# Minibinder mutations against a pyridoxamine 5'-phosphate oxidase family protein

The target is a pyridoxamine 5'-phosphate oxidase family protein from Yinghuangia sp. ASG 101.

Target sequence: MACDGSPVRLPRLMEASDTEAWRLLDRTEYGHAVVTLHGFPAVRPAGHLLDHDSLVVRTALPPDLLTTAGDRPSPLAYHVHEIDPTSGNGWEVTVLGLAEPIADPRAEARYRVSLPGWTHGHYDTVLRLHPHTVTGFRLGHPLSLVPDACPVGVR

Starting binder sequence: MKRELTKKELQELRFAVQFLEMILAYYYYKFKLEQKGDLTEEEIDKKANEFFDKMYEKFKEEYRKQQ

All structures and effects on binding described here are computational predictions, not measurements.

## Round 1: L5K

Binder Leu5, in the N-terminal loop, rests against target Pro75, Gly97, Leu98 and His132. With lysine there, predicted binding is sharply reduced. The variant cannot be placed reliably on the target, probably because this largely nonpolar patch accommodates a charge poorly.

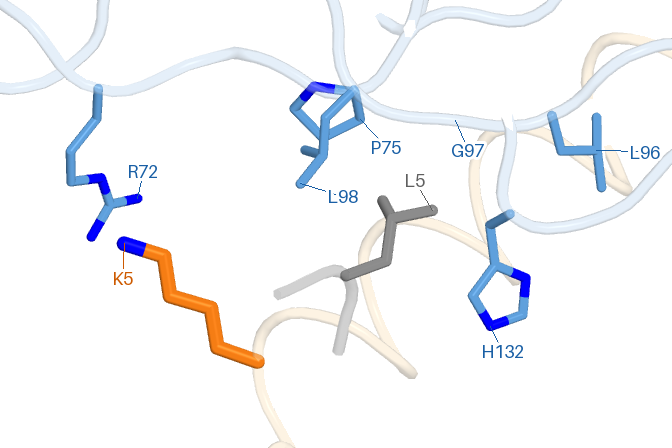
L5K overlaid on the earlier pose near target Pro75, Gly97, Leu98 and His132, with the old side chain gray, the new one orange and target residues blue. Each close-up shows one of several predicted models, with close polar atoms joined by dashes; the description keeps to bonds found in a majority of the models.

## Round 2: Y63F

Tyr63, in the binder's second helix, only grazes target Gly39. Removing its hydroxyl is predicted to be harmless. The pose shifts and Phe63 makes no lasting contact, suggesting that this position contributes little. The starting design remains the current lead.

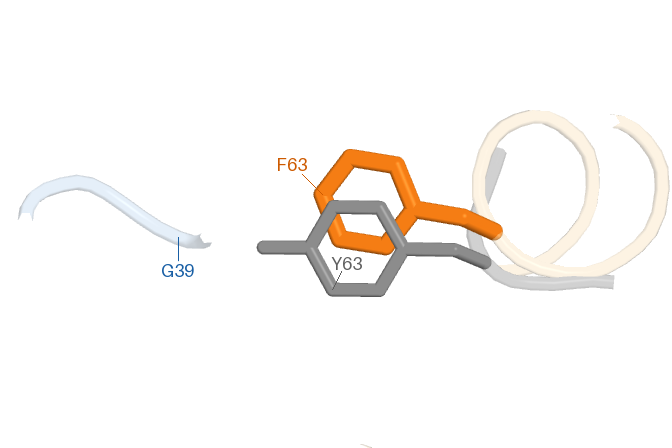
Y63F beside target Gly39.

## Round 3: R3L

Binder loop residue Arg3 touches target Arg72, Pro73 and Leu98 and hydrogen-bonds to the Pro73 backbone. Leucine is predicted to diminish binding. In a shifted pose, Leu3 meets target Leu98 and His130, while binder Glu9 gains a salt bridge to Arg72. Losing the hydrogen bond and Pro73 contact may outweigh the relief of separating like charges.

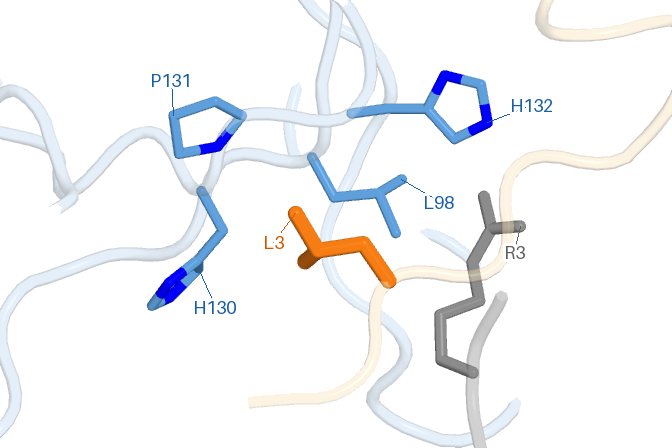
R3L near target Leu98 and His130, with the old binder overlaid on the new pose.

## Round 4: N49D

Asn49, in the binder's second helix, has no stable contact with the target. Aspartate leaves predicted binding essentially unchanged. Although the pose moves, the new charge finds no partner, and the mutation is set aside.

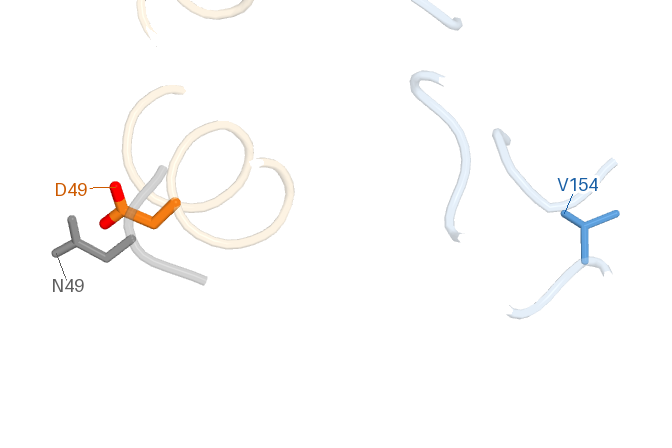
N49D with target Val154.

## Round 5: A25D

Ala25, in the binder's first helix, does not consistently reach the target. With aspartate, the modelled interface improves. Asp25 forms a salt bridge with target Arg9 and a hydrogen bond to the Leu10 backbone. The pose shifts, bringing binder Tyr28 against target Val8 and Leu10, and binder Leu13 against target Ala77. The carboxylate appears to anchor the target's N-terminal loop, and this variant becomes the current lead.

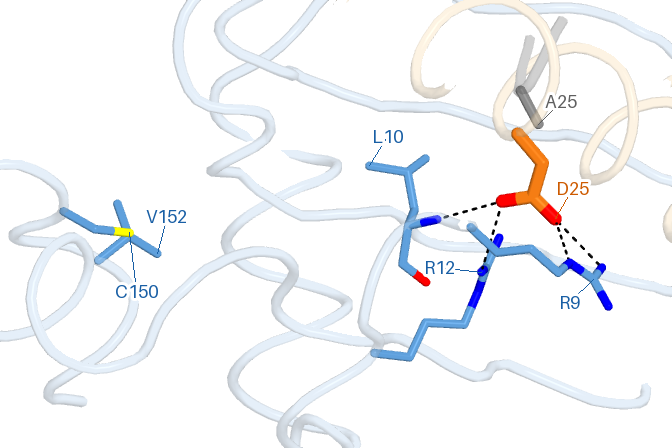
A25D with target Arg9, Leu10 and Arg12.

## Round 6: K32Q

Lys32, farther along the same binder helix, also lacks a lasting contact. Glutamine is expected to enhance affinity. Gln32 touches target Met1 and hydrogen-bonds to the backbone of Pro85 and Thr86, while binder Tyr28 gains a hydrogen bond to the target Ser87 backbone. A neutral amide seems well suited to this loop's exposed backbone. K32Q joins A25D in the current lead.

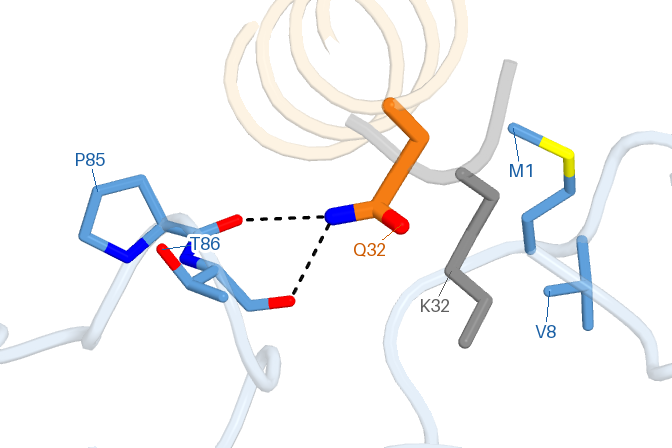
K32Q with target Met1, Pro85 and Thr86.

## Round 7: E9K

Glu9, early in the binder's first helix, lies against target Pro75. Reversing its charge is predicted to be very harmful. No dependable bound arrangement emerges. The Pro75 contact alone does not explain this, though a longer, positive side chain may fit poorly near target Arg72.

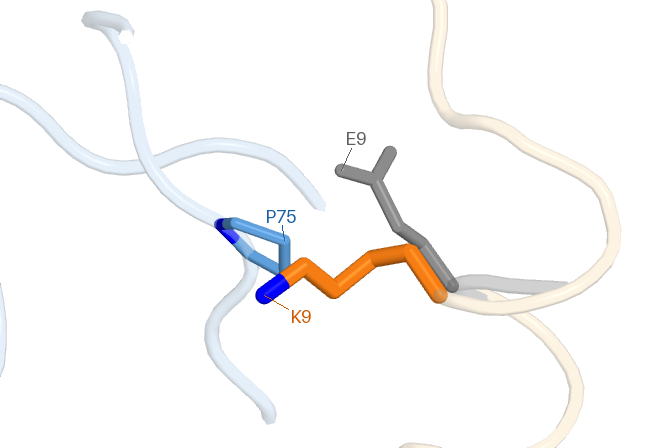
E9K overlaid on the earlier pose beside target Pro75.

## Round 8: E4N/L20H

Binder loop residue Glu4 brushes target Leu98, and Leu20 in the first helix contacts target His79. Together, the mutations leave predicted binding about the same. Asn4 still brushes Leu98, while His20 touches target His32, Val34 and Val43 and hydrogen-bonds to His79. Elsewhere, contacts with target Thr36 and Pro7 are lost and one with Val8 is gained. Those losses, or the cost of burying a polar ring, may offset the gains. Neither mutation is kept.

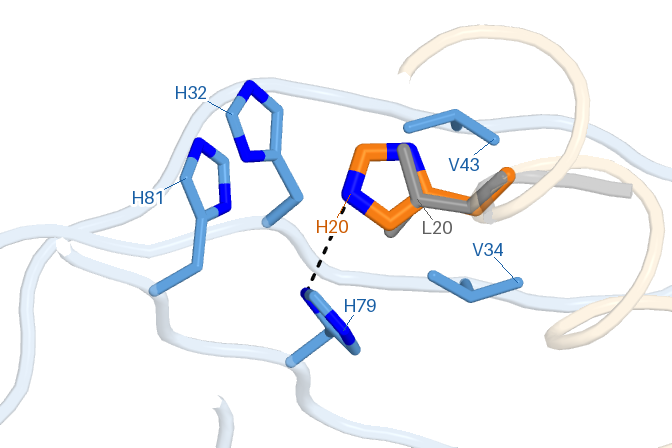
L20H among target His32, Val34, Val43 and His79.

## Round 9: E4N

This round changes only binder Glu4, at the edge of target Leu98. The modelled interface is neither better nor worse. Asn4 keeps the same marginal contact, implying that L20H was also roughly neutral in the previous pair.

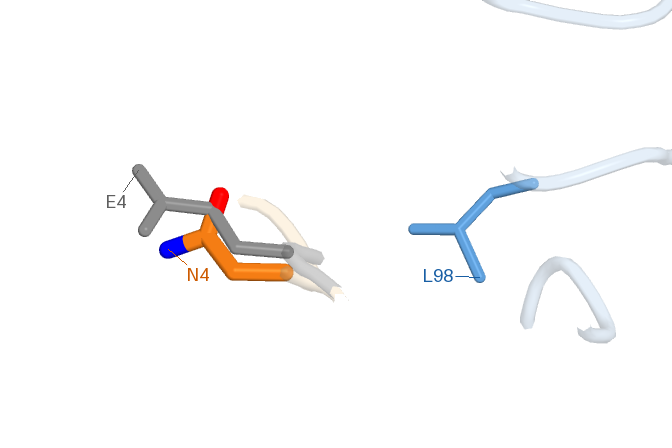
E4N beside target Leu98.

## Round 10: E4N/E21R

E4N, beside target Leu98, is now paired with a mutation of binder Glu21, a first-helix residue that forms a salt bridge with target Arg12 but lies near the like-charged Glu92. The pair is expected to reduce affinity. Arg21 bridges to Glu92 instead, and binder Asp25 loses its bonds to target Arg9 and Leu10. Since E4N alone is neutral, E21R is the likely cause, perhaps by repelling the arginine-bearing loop. The current lead stands.

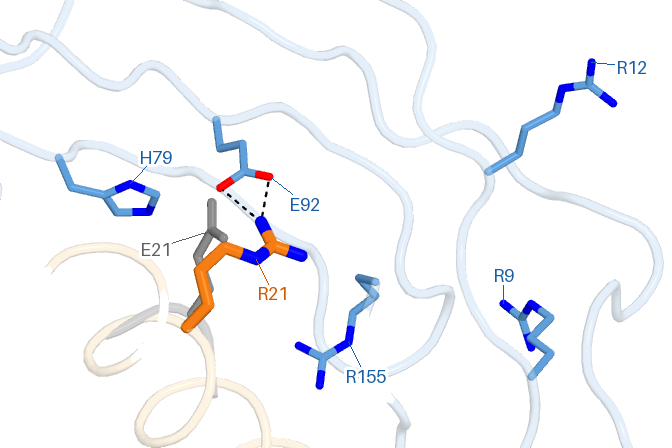
E21R with target Arg9, Arg12 and Glu92.

## Round 11: E9W

Binder Glu9, against target Pro75, is replaced with tryptophan. The modelled interface deteriorates severely, and the binder's placement becomes uncertain. Lysine and tryptophan both remove the negative charge and add size, so either property could matter here.

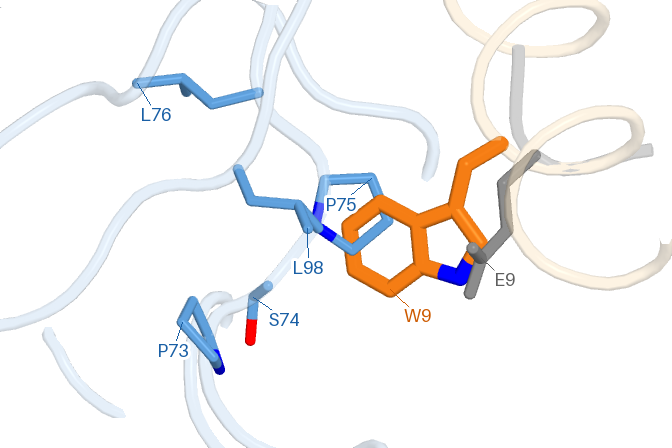
E9W overlaid on the earlier pose near target Pro73, Pro75 and Leu76.

## Round 12: D25V/F51I

Binder Asp25 holds target Arg9 and Leu10, while Phe51 in the second helix touches target Pro7. The double mutation is predicted to diminish binding greatly. Neither new residue maintains a contact. Binder Glu21 also loses its salt bridge to target Arg12, and Tyr28 loses its Leu10 contact and Ser87 hydrogen bond. The grip on the target's N-terminal loop appears to fail, although the two mutations' shares cannot be separated.

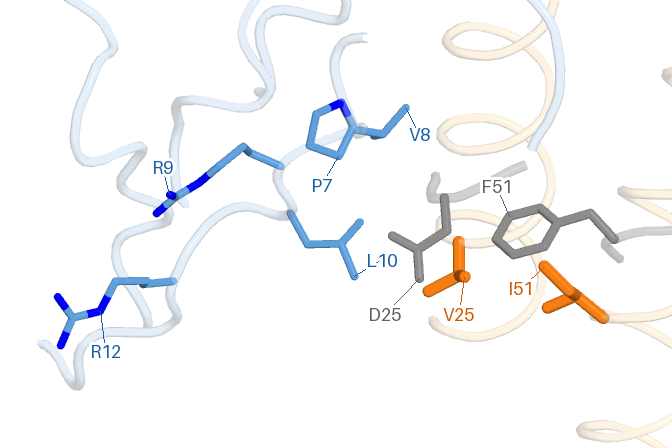
D25V/F51I with target Pro7, Val8, Arg9 and Leu10.

## Round 13: Y28I/K58E

Binder Tyr28 contacts target Leu10, Pro85, Ser87 and Gly88 and hydrogen-bonds to the Ser87 backbone; Lys58, in the second helix, has no regular partner. Predicted binding is improved by the pair. Ile28 nestles against target Leu10, Ile83 and Pro85, binder Asp25 gains contact with Leu10, and binder Phe51 reaches Val8. Glu58 stays clear of the target. Compact nonpolar packing may explain the gain, but so may a more negative binder facing the target's arginines, as neither mutation is tested alone. Both enter the current lead.

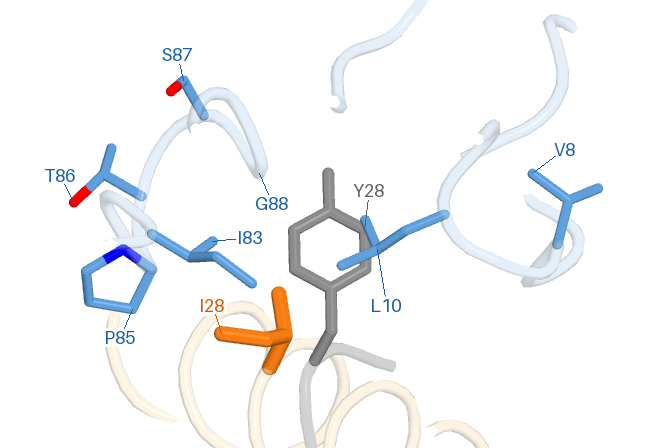
Y28I with target Leu10, Ile83, Pro85 and Ser87.

## Round 14: F31Y/Q35K

In the binder's first helix, Phe31 leans on target Pro85 and Thr86, whereas Gln35 makes no persistent contact. These mutations are predicted to be harmless. Tyr31 preserves the ring's contacts and Lys35 finds none, so the added hydroxyl and charge seem to offer nothing. Neither is retained.

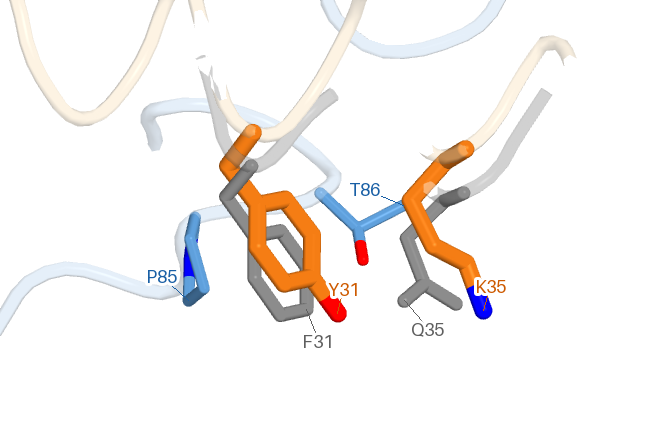
F31Y/Q35K with target Pro85 and Thr86.

## Round 15: E12D

Binder Glu12, in the first helix, hydrogen-bonds through its backbone to target Thr36. Shortening it to aspartate leaves predicted binding unchanged. The bond persists, as expected for a main-chain interaction. Asp12 also rests against Thr36, while binder Arg3 loses its packing with target Arg72. The current lead keeps glutamate.

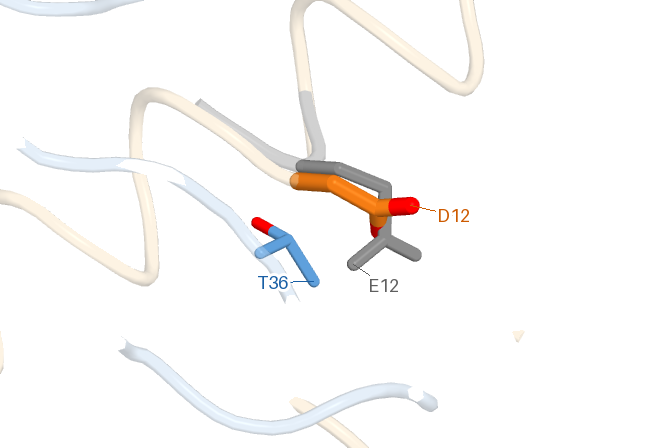
E12D beside target Thr36.

## Round 16: L5E

Binder Leu5, seated on target Pro75, Gly97, Leu98 and His132, is changed to glutamate. A large drop in affinity is predicted, and no trustworthy complex is obtained. Both charges fare badly here, which points to a need for nonpolar packing.

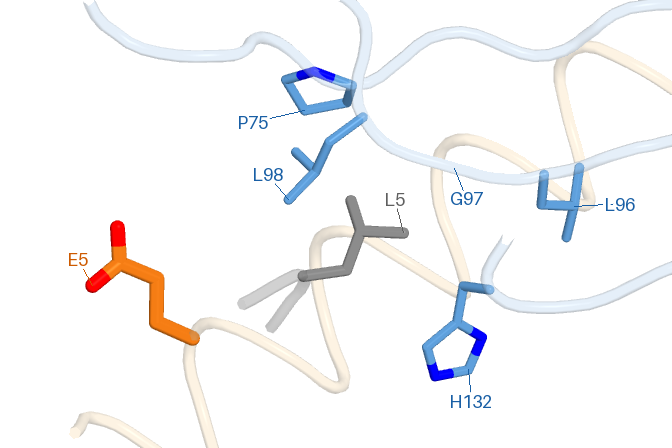
L5E overlaid on the earlier pose near target Pro75, Gly97, Leu98 and His132.

## Round 17: Y29R

Tyr29, in the binder's first helix, lies against target Met1 and Pro7. With arginine, the modelled interface deteriorates. Arg29 touches target Leu10 and hydrogen-bonds to the Pro7 and Val8 backbone, but binder Phe51 loses contact with Pro7, and Glu21 no longer rests on target Arg12. The new bonds apparently do not repay the lost aromatic packing, so Tyr29 stays.

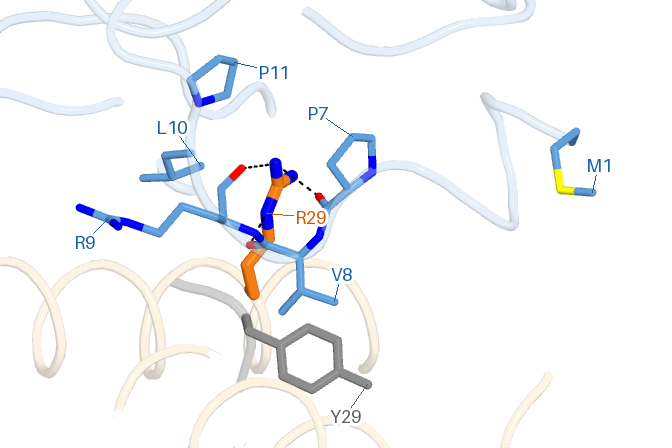
Y29R with target Met1, Pro7, Val8 and Leu10.

## Round 18: L24I

Binder Leu24, midway along the first helix, contacts target His81 and Ile83. Isoleucine has no appreciable effect on predicted binding. Ile24 touches target His79 and His81, and binder Leu20 gains target His32. This looks like an even exchange of packing, and the mutation is not adopted.

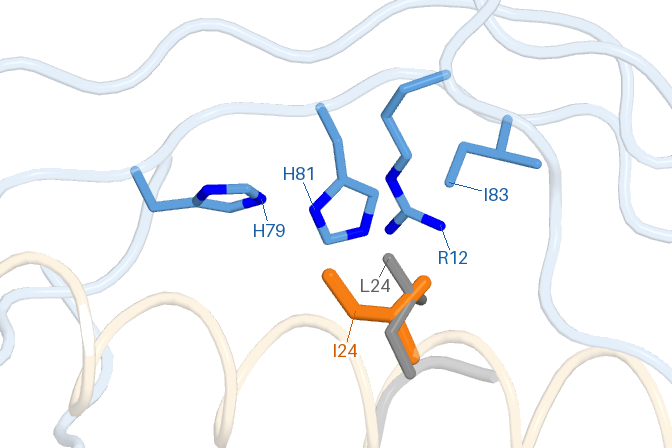
L24I with target His79, His81 and Ile83.

## The final design and what the target favors

The best design, from round 13, carries A25D/Y28I/K32Q/K58E. Its interface is confidently modelled, and its predicted binding is far better than the starting design's.

Final binder sequence: MKRELTKKELQELRFAVQFLEMILDYYIYKFQLEQKGDLTEEEIDKKANEFFDKMYEEFKEEYRKQQ

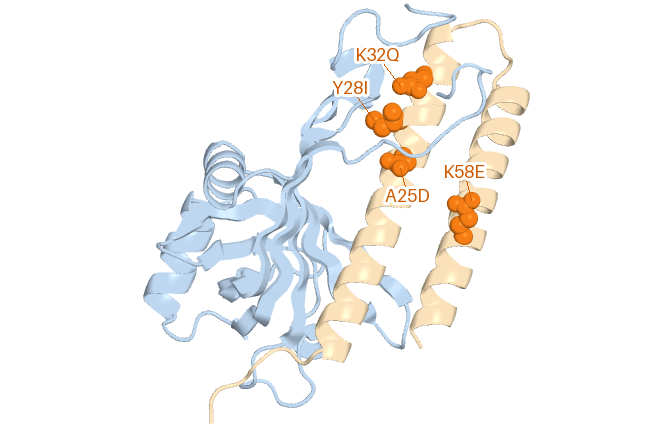
The final complex, with the target pale blue, the binder pale orange and side chains that differ from the start as orange spheres.

The predictions favor a first helix that lays nonpolar side chains across the target's strands. Binder Leu10, Leu13, Val17, Leu20 and Leu24 cover a surface including target Leu96, Leu76, Thr94, Val43 and His81. Only the last two of these binder positions were varied, tolerating histidine and isoleucine respectively. At the binder's N-terminal end, the predictions favor Arg3 for the target Pro73 backbone, and Leu5 and Glu9 beside Pro75.

The target's N-terminal loop favors acidic partners for Arg9 and Arg12, supplied by binder Asp25 and Glu21, with aromatic Tyr29 and Phe51 against Pro7. Around target Pro85, the preferred design offers compact, nonpolar Ile28, an aromatic ring at position 31 and the amide of Gln32 for backbone hydrogen bonds.

The predictions argue against a charge at binder position 5, leucine at 3, lysine or tryptophan at 9, arginine at 21 or 29, and removing Asp25 and Phe51 together. New salt bridges or hydrogen bonds appear to offer no benefit when they displace the contacts holding the target's loops.